Researcher: The target is endoribonuclease YbeY from Actinomycetota: MGAEDRPAVARRDGREPGRAAEVAVDLDDLAALLGDVLTAEGIPATAEASLQLVDADEIAALNAEHMGSAGPTDVLSFPLDGVSGPDDGASAGPSTDRDWIVGYVVVCPEVAAAQAADHAGSVADELALLVTHGGLHLCGWDHAEPAERDRMWARERELLGALGRTPARDPWEGAG

The starting minibinder is: PSRMERLLEELKKRIEEFKKENPGESENRKRMIVFYYEVLKSHYEQLGTLSEDILKRFAEKYLN

This is the structural model for those sequences.
């Protein structure tokens, strides 16, 4: 899949440089993955999204305000126009040049690195999983109920497999 | 400066005024507001696109 055939993803490494040096991230690769996930979910190539890397204290502040939860988390998603687009959702064609910003995904690589061995296996695989998870949330997937969680996890496994990113360790098996 | 650049600068000023006028607002919420602004600004700077409606919804949701 070519870069011009998927949504453009703005990207920023917002971590302090010393912290960024401790957990290496291929940000361009993760942004490409987010674009591929959005494409697989039916988002047109004219839409856009954003991928942000943050330190643990920043995502903790976001988590507290956004979710009402204490402490840092691994990924948060902030839908903007979502899957409906900037219009009333009746537009089916790519004929408009209106900005369609699906939303943004925020990842904390330090949290990902801390959990990777017991989850997706490697830090790279964990980051790919978290970006895919965040992308699906932008597209309206949820895991509030067990059946929703199972469907979302099945989709994550399917997408990562299709994109050649099957995790070294199965992160979904331990959901018991 | 472009129209969007002016709107982003106006929003930045409104955020600073909000923080000064609301010293009792939680520090986590103030950080979140600044973070959301920086994401929108960065998006525009990299891709050259941003919905004015998103800026209006941001201001209505966070700066009232």
């Amino acid at each position: 899949m070519g870069a011009e055939d998927r949504p453009a993803v703005a990207r920023r490494d917002g971590r302090e440089p010393g912290r960024a040096a401790e957990v290496a991230v291929d940000l361009d690769d993760l942004a490409a993955l987010l674009g591929d996930v959005l494409t697989a979910e039916g988002i047109p190539a004219t839409a856009e999204a954003s991928l942000q890397l943050v330190d643990a204290d920043e995502i903790a502040a976001l988590n507290a305000e956004h979710m009402g939860s204490a402490g840092p988390t691994d990924v948060l998603s902030f839908p903007l126009d979502g899957v409906s687009g900037p219009d009333d959702g009746a537009s089916a064609g790519p004929s408009t040049d209106r900005d369609w910003i699906v939303g943004y995904v925020v990842v904390c690589p330090e949290v990902a690195a801390a959990q990777a061995a017991d989850h997706a296996g490697s830090v790279a695989d964990e980051l790919a999983l978290l970006v895919t998870h965040g992308g699906l949330h932008l597209c309206g997937w949820d895991h509030a109920e067990p059946a929703e969680r199972d469907r979302m996890w099945a989709r994550e496994r399917e997408l990562l497999g299709a994109l050649g990113r099957t995790p070294a360790r199965d992160p979904w098996e331990g959901a018991g | 400066p472009s129209r969007m650049e002016r709107l982003l600068e106006e929003l930045k000023k409104r955020i600073e005024e909000f923080k000064k006028e609301n010293p009792g607002e939680s520090e986590n919420r103030k950080r979140m507001i600044v973070f959301y602004y920086e994401v929108l600004k960065s998006h525009y700077e990299q891709l050259g696109t941003l919905s004015e409606d998103i800026l209006k919804r941001f201001a209505e949701k966070y700066l009232n």

Modeller: All structures and outcomes here are computed predictions, untested by experiment.

Researcher: The first mutant has N28→D, M32→V and L40→F. Binder N28 touches target A61 and E65, M32 meets target L62 and E65, and L40 grazes target L80. What happens?

Modeller: Computed binding rises sharply, and all three mutations carry forward. D28 keeps only target A61, V32 spans target A61, L62 and E65, and F40 grazes target Y104. Binder E38 and S42 gain target R12, and binder Y62 reaches target E65. Compact valine may suit the target helix, but no mutation is isolated.

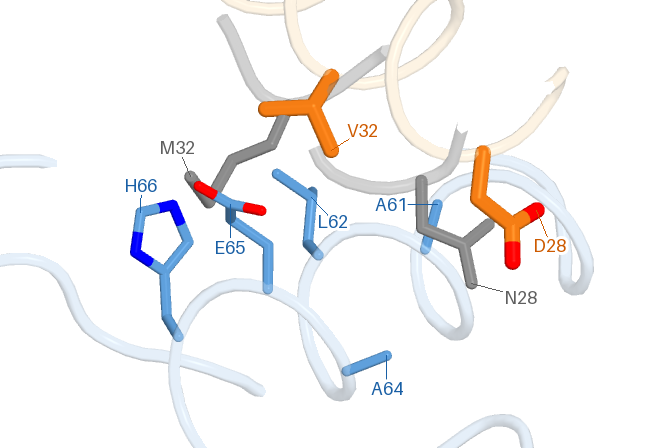
M32→V and N28→D near target A61, L62 and E65, with old side chains gray, new ones orange and target residues blue. Throughout, dashed lines are the polar contacts of just the one model drawn; a bond that most other predictions lack is treated as absent in the text.

Researcher: What about F40→L with K41→Y? F40 only brushes target Y104, and K41 has no lasting contact.

Modeller: This scores below the best design so far. Neither new residue holds onto the target, and binder Y62 loses target E65. The contacts explain little here.

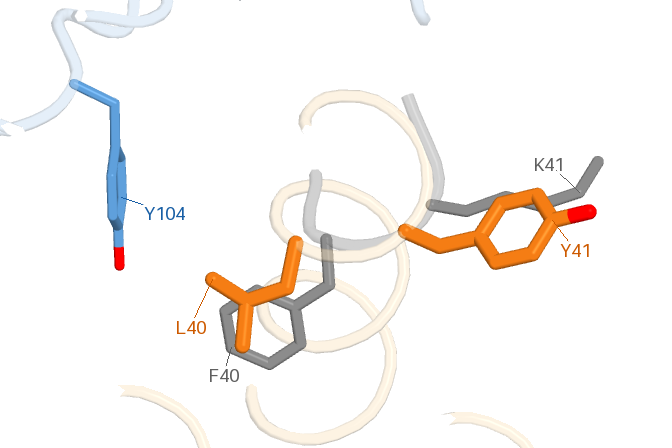
F40→L and K41→Y with target Y104.

Researcher: And Y36→F with T49→S? Y36 hydrogen-bonds to target H66, and T49 to target E48.

Modeller: Computed binding is about level, so neither is kept. F36 rests against target L62, H66 and F78, while S49 hydrogen-bonds to target E48 and D99. These gains may offset losses, including the packing against target R12.

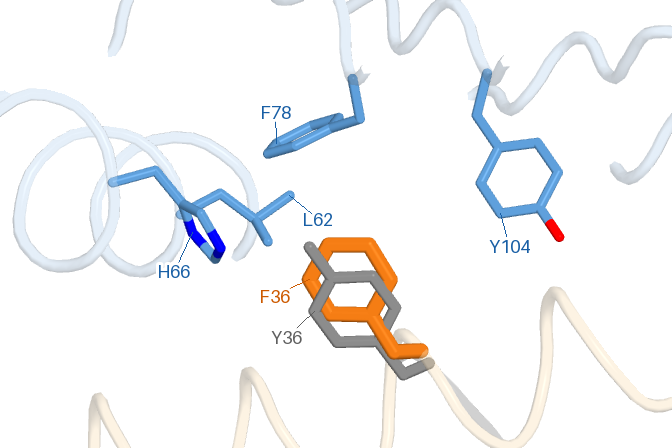
Y36→F among target L62, H66, F78 and Y104.

Researcher: Take R29→Y, S42→D and Q46→S. R29 forms a salt bridge with target E65, S42 touches target R12, and Q46 meets target A10 and hydrogen-bonds to the target R11 backbone.

Modeller: By the model, this mutant is far less likely to bind, and it has no reliable placement. Tyrosine cannot make the salt bridge, and serine may be too short to reach that backbone.

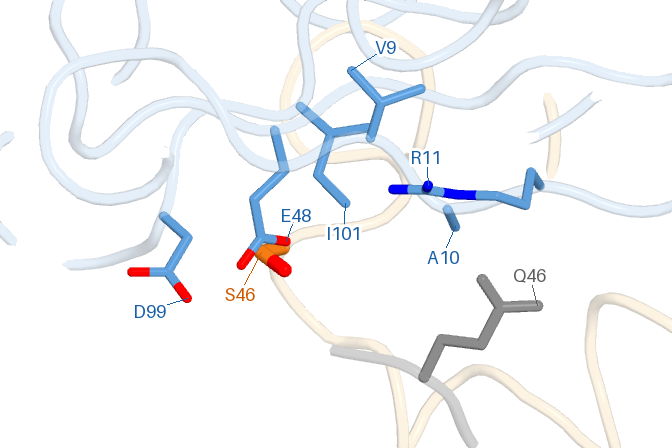
Q46→S near target A10 and R11, overlaid on the earlier design's pose.

Researcher: How do V32→L and L47→Y fare? V32 lies against target A61, L62 and E65, and L47 against target A8, A10 and E48.

Modeller: Computed binding drops steeply, leaving the binder's position uncertain. Both side chains grow, so crowding at either site is plausible.

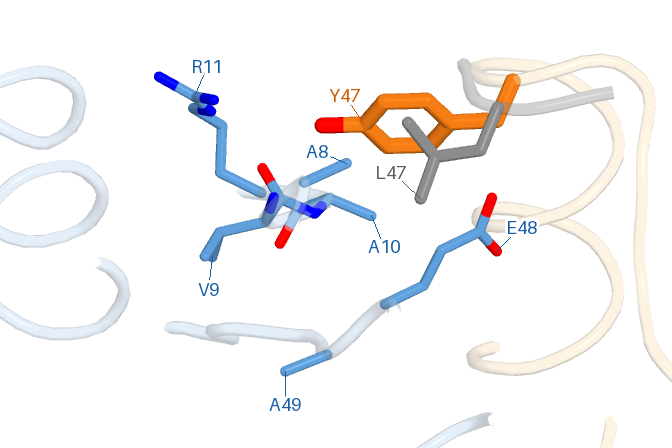
L47→Y beside target A8, A10 and E48.

Researcher: What of V32→H with V39→L? V32 sits on that same target helix, and V39 on target strand residues Q52 and Y104.

Modeller: The pair is predicted to impair binding greatly. H32 leaves target A61 and adds target H66 and F78, while L39 keeps valine's partners. A polar ring may fit poorly at 32, or leucine may be too bulky at 39.

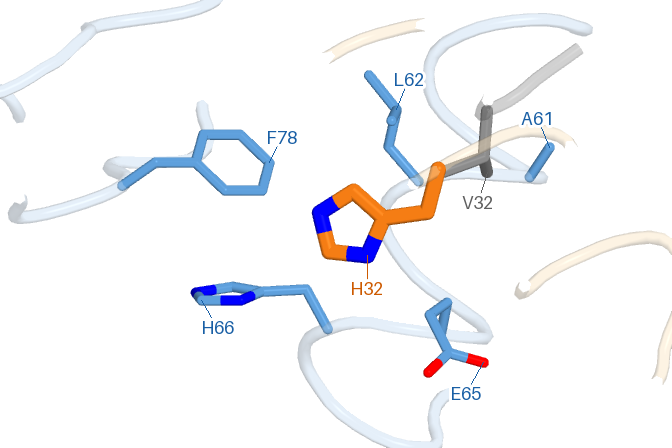
V32→H among target A61, L62, E65, H66 and F78.

Researcher: And S42→G with Q46→R? S42 contacts target R12, and Q46 bonds to the target R11 backbone.

Modeller: It scores far below the best design so far, with no dependable bound structure. Glycine may destabilize the binder's helix, and arginine may be repelled by target R11 and R12.

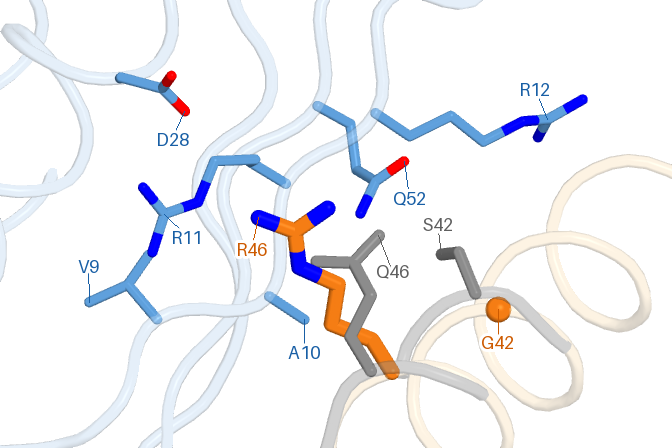
Q46→R and S42→G near target A10, R11 and R12.

Researcher: Consider R31→I with Y36→H. R31 touches target A61 and forms a salt bridge with target D57, while Y36 hydrogen-bonds to target H66.

Modeller: These are predicted to improve binding, and both carry forward. I31 lies against target E58 and A61. H36 nestles against target F78 and Y104, hydrogen-bonding to the latter, and binder F35 also gains target Y104. A small ring that both packs and bonds may suit this aromatic patch, though either mutation could be responsible.

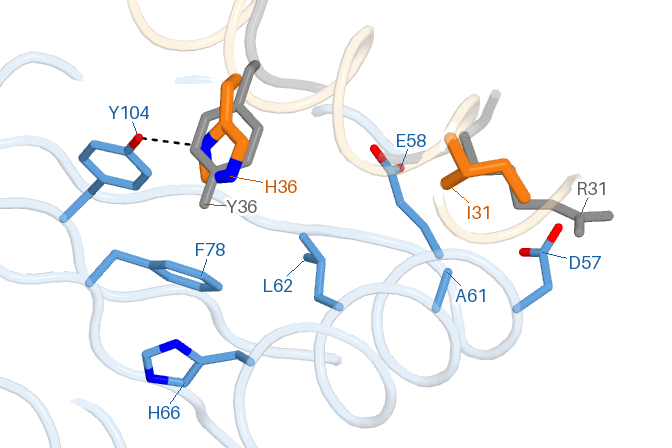
Y36→H and R31→I with target D57, E58, A61, H66, F78 and Y104.

Researcher: What follows from H36→F with L47→V? H36 has that bond to target Y104, and L47 covers target A8, A10 and E48.

Modeller: Computed binding falls sharply. F36 touches target L62 and F78 but cannot make the hydrogen bond, binder F35 loses target Y104, and the shorter V47 misses target A10. Any of these losses could matter.

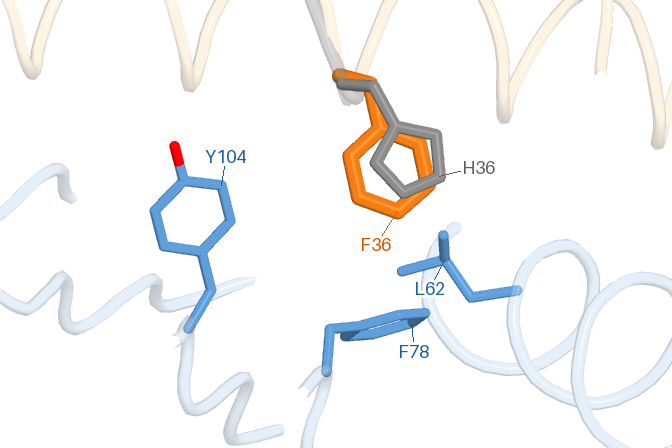
H36→F near target L62, F78 and Y104.

Researcher: And R29→N with H36→I? R29 pairs with target E65, and H36 meets target F78 and Y104.

Modeller: The model makes binding much less likely. N29 only skims target E65, and I36 has no persistent contact. Binder F58 and K61 reach target Y104 and P79, respectively, apparently without making up for the missing salt bridge and hydrogen bond.

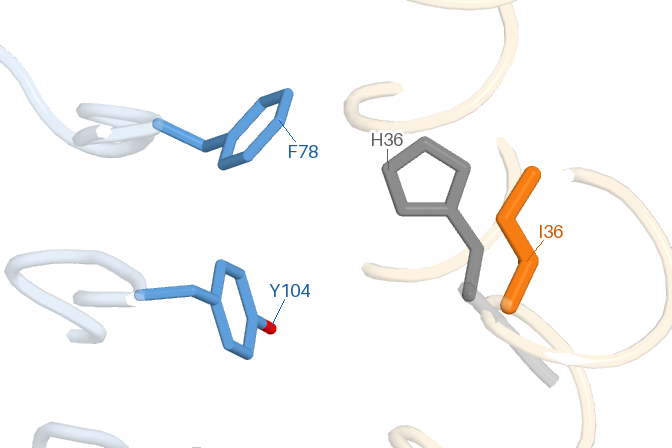
H36→I beside target F78 and Y104.

Researcher: How about D28→I, V39→Q and Y62→K? D28 touches target A61, V39 touches target Q52 and Y104, and Y62 now has no stable target partner.

Modeller: This scores far below the best design so far and cannot be placed confidently. Longer, polar glutamine may not fit valine's space, but the other mutations cloud that inference.

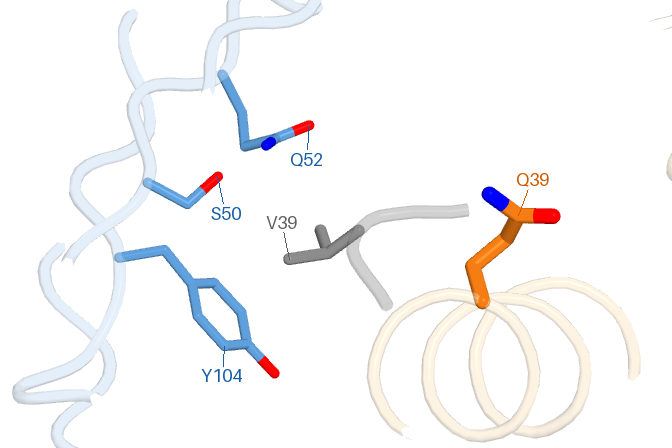
V39→Q near target S50, Q52 and Y104, overlaid on the earlier design's pose.

Researcher: Take F35→W with H43→F. F35 contacts target Q52, V54, E58, L62, Y104 and V106. H43 contacts target A10, A49 and I101 and hydrogen-bonds to target E48.

Modeller: Computed binding goes down heavily. W35 trades target E58 for F78, and F43 adds target S50 but loses the hydrogen bond. Packing stays extensive, so tryptophan's bulk or the lost bond may be the cost.

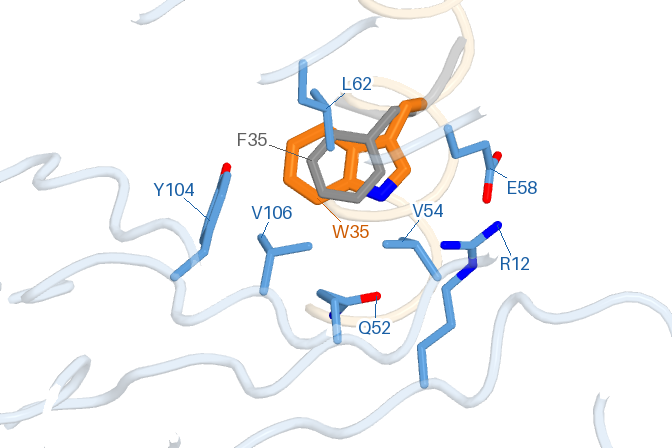
F35→W among target Q52, V54, L62, Y104 and V106.

Researcher: What about V32→M with V39→F? V32 meets target A61, L62 and E65, and V39 meets target Q52 and Y104.

Modeller: They are predicted to impair binding severely. M32 loses target A61, while F39 adds target S50 and L80. Binder F35 and H43 lose some packing, suggesting that the large ring disturbs how the helix sits.

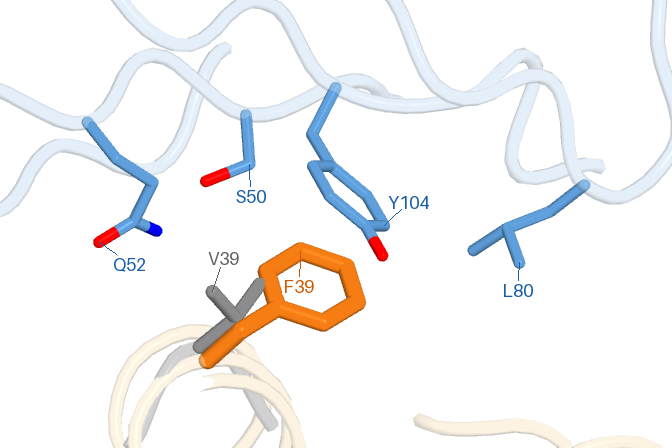
V39→F with target S50, Q52, L80 and Y104.

Researcher: And D28→I with V39→H? D28 rests on target A61, and V39 on target Q52 and Y104.

Modeller: Binding is far less likely by the model, and no trustworthy pose emerges. Again a larger residue at 39 accompanies a decline, although losing aspartate near the start of the binder's helix could contribute.

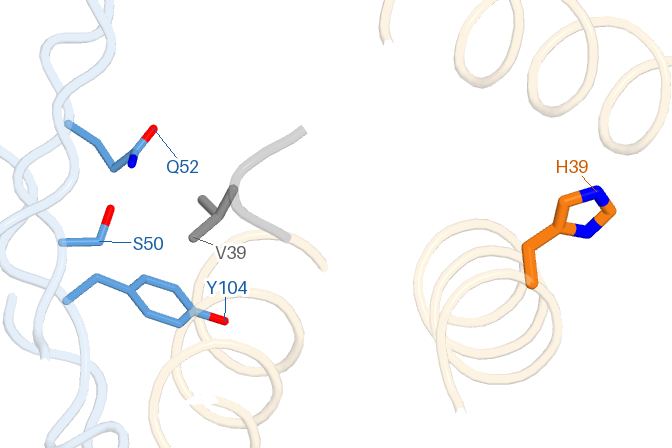
V39→H near target S50, Q52 and Y104, overlaid on the earlier design's pose.

Researcher: Consider H36→L, E38→D and R57→K. H36 bonds to target Y104, E38 lies against target R12, and R57 grazes target L80 and D81.

Modeller: Computed binding goes down. L36 touches target Y104 without the bond and loses target F78, D38 scarcely reaches target R12, and K57 makes no lasting contact. The missing bond and shorter acid are plausible causes.

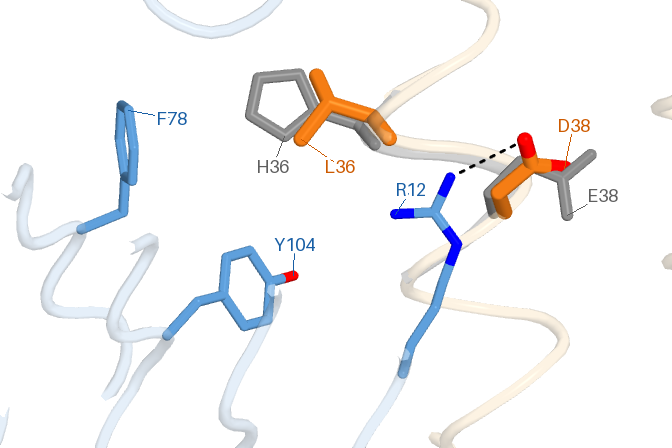
H36→L and E38→D with target R12, F78 and Y104.

Researcher: How do I31→R and V32→M fare? I31 touches target E58 and A61, and V32 touches target A61, L62 and E65.

Modeller: The mutant scores about level with the best design so far and is not kept. R31 regains the salt bridge to target D57, M32 loses target A61, and binder S26 hydrogen-bonds to target E65, which also lies near the like-charged binder D28. Either both reversions are tolerated or their effects cancel.

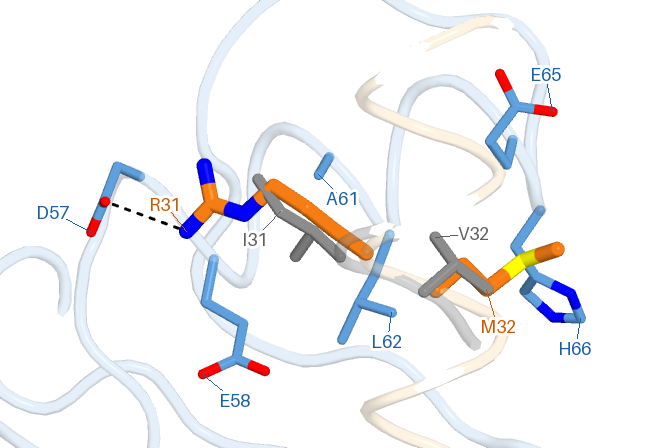
V32→M and I31→R near target D57, E58, A61, L62 and E65.

Researcher: Which design is best overall?

Modeller: It carries N28→D, R31→I, M32→V, Y36→H and L40→F. Its interface is confidently modelled, and its computed binding is far above the start's: PSRMERLLEELKKRIEEFKKENPGESEDRKIVIVFHYEVFKSHYEQLGTLSEDILKRFAEKYLN

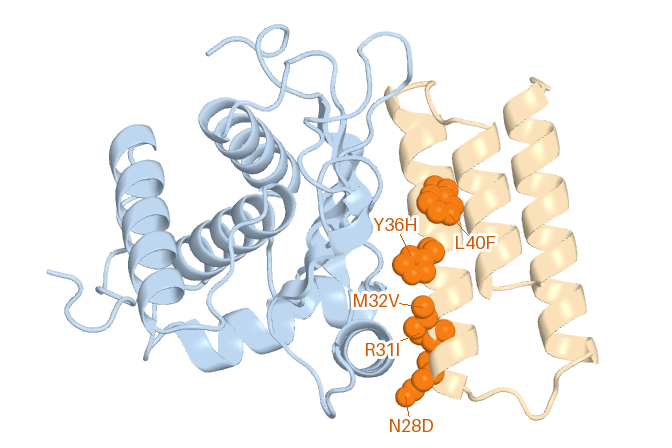
The final complex, with the target pale blue, the binder pale orange and side chains that differ from the start as orange spheres.

Researcher: What does this target want from a binder?

Modeller: The predictions favor a binder helix laid across the target's strands and neighboring helix, though mutations come in groups, so individual preferences are inferred. At its center, they favor F35 on the hydrophobic patch of target V54, L62 and V106, H36 bonding to target Y104, and a small V39 against target Q52 and Y104.

Around these, they favor polar partners: R29 for target E65, H43 and T49 for target E48, Q46 for the target R11 backbone, and E38 and S42 beside target R12. Binder L47 and I54 add nonpolar packing. Binder positions 31 and 32 accept isoleucine with valine or arginine with methionine, and D28 and F40 appear worth keeping despite sparse contacts.

The predictions argue against enlarging binder positions 35 or 39, putting purely nonpolar side chains at 36 or 43, or giving up the polar contacts at 29 and 46.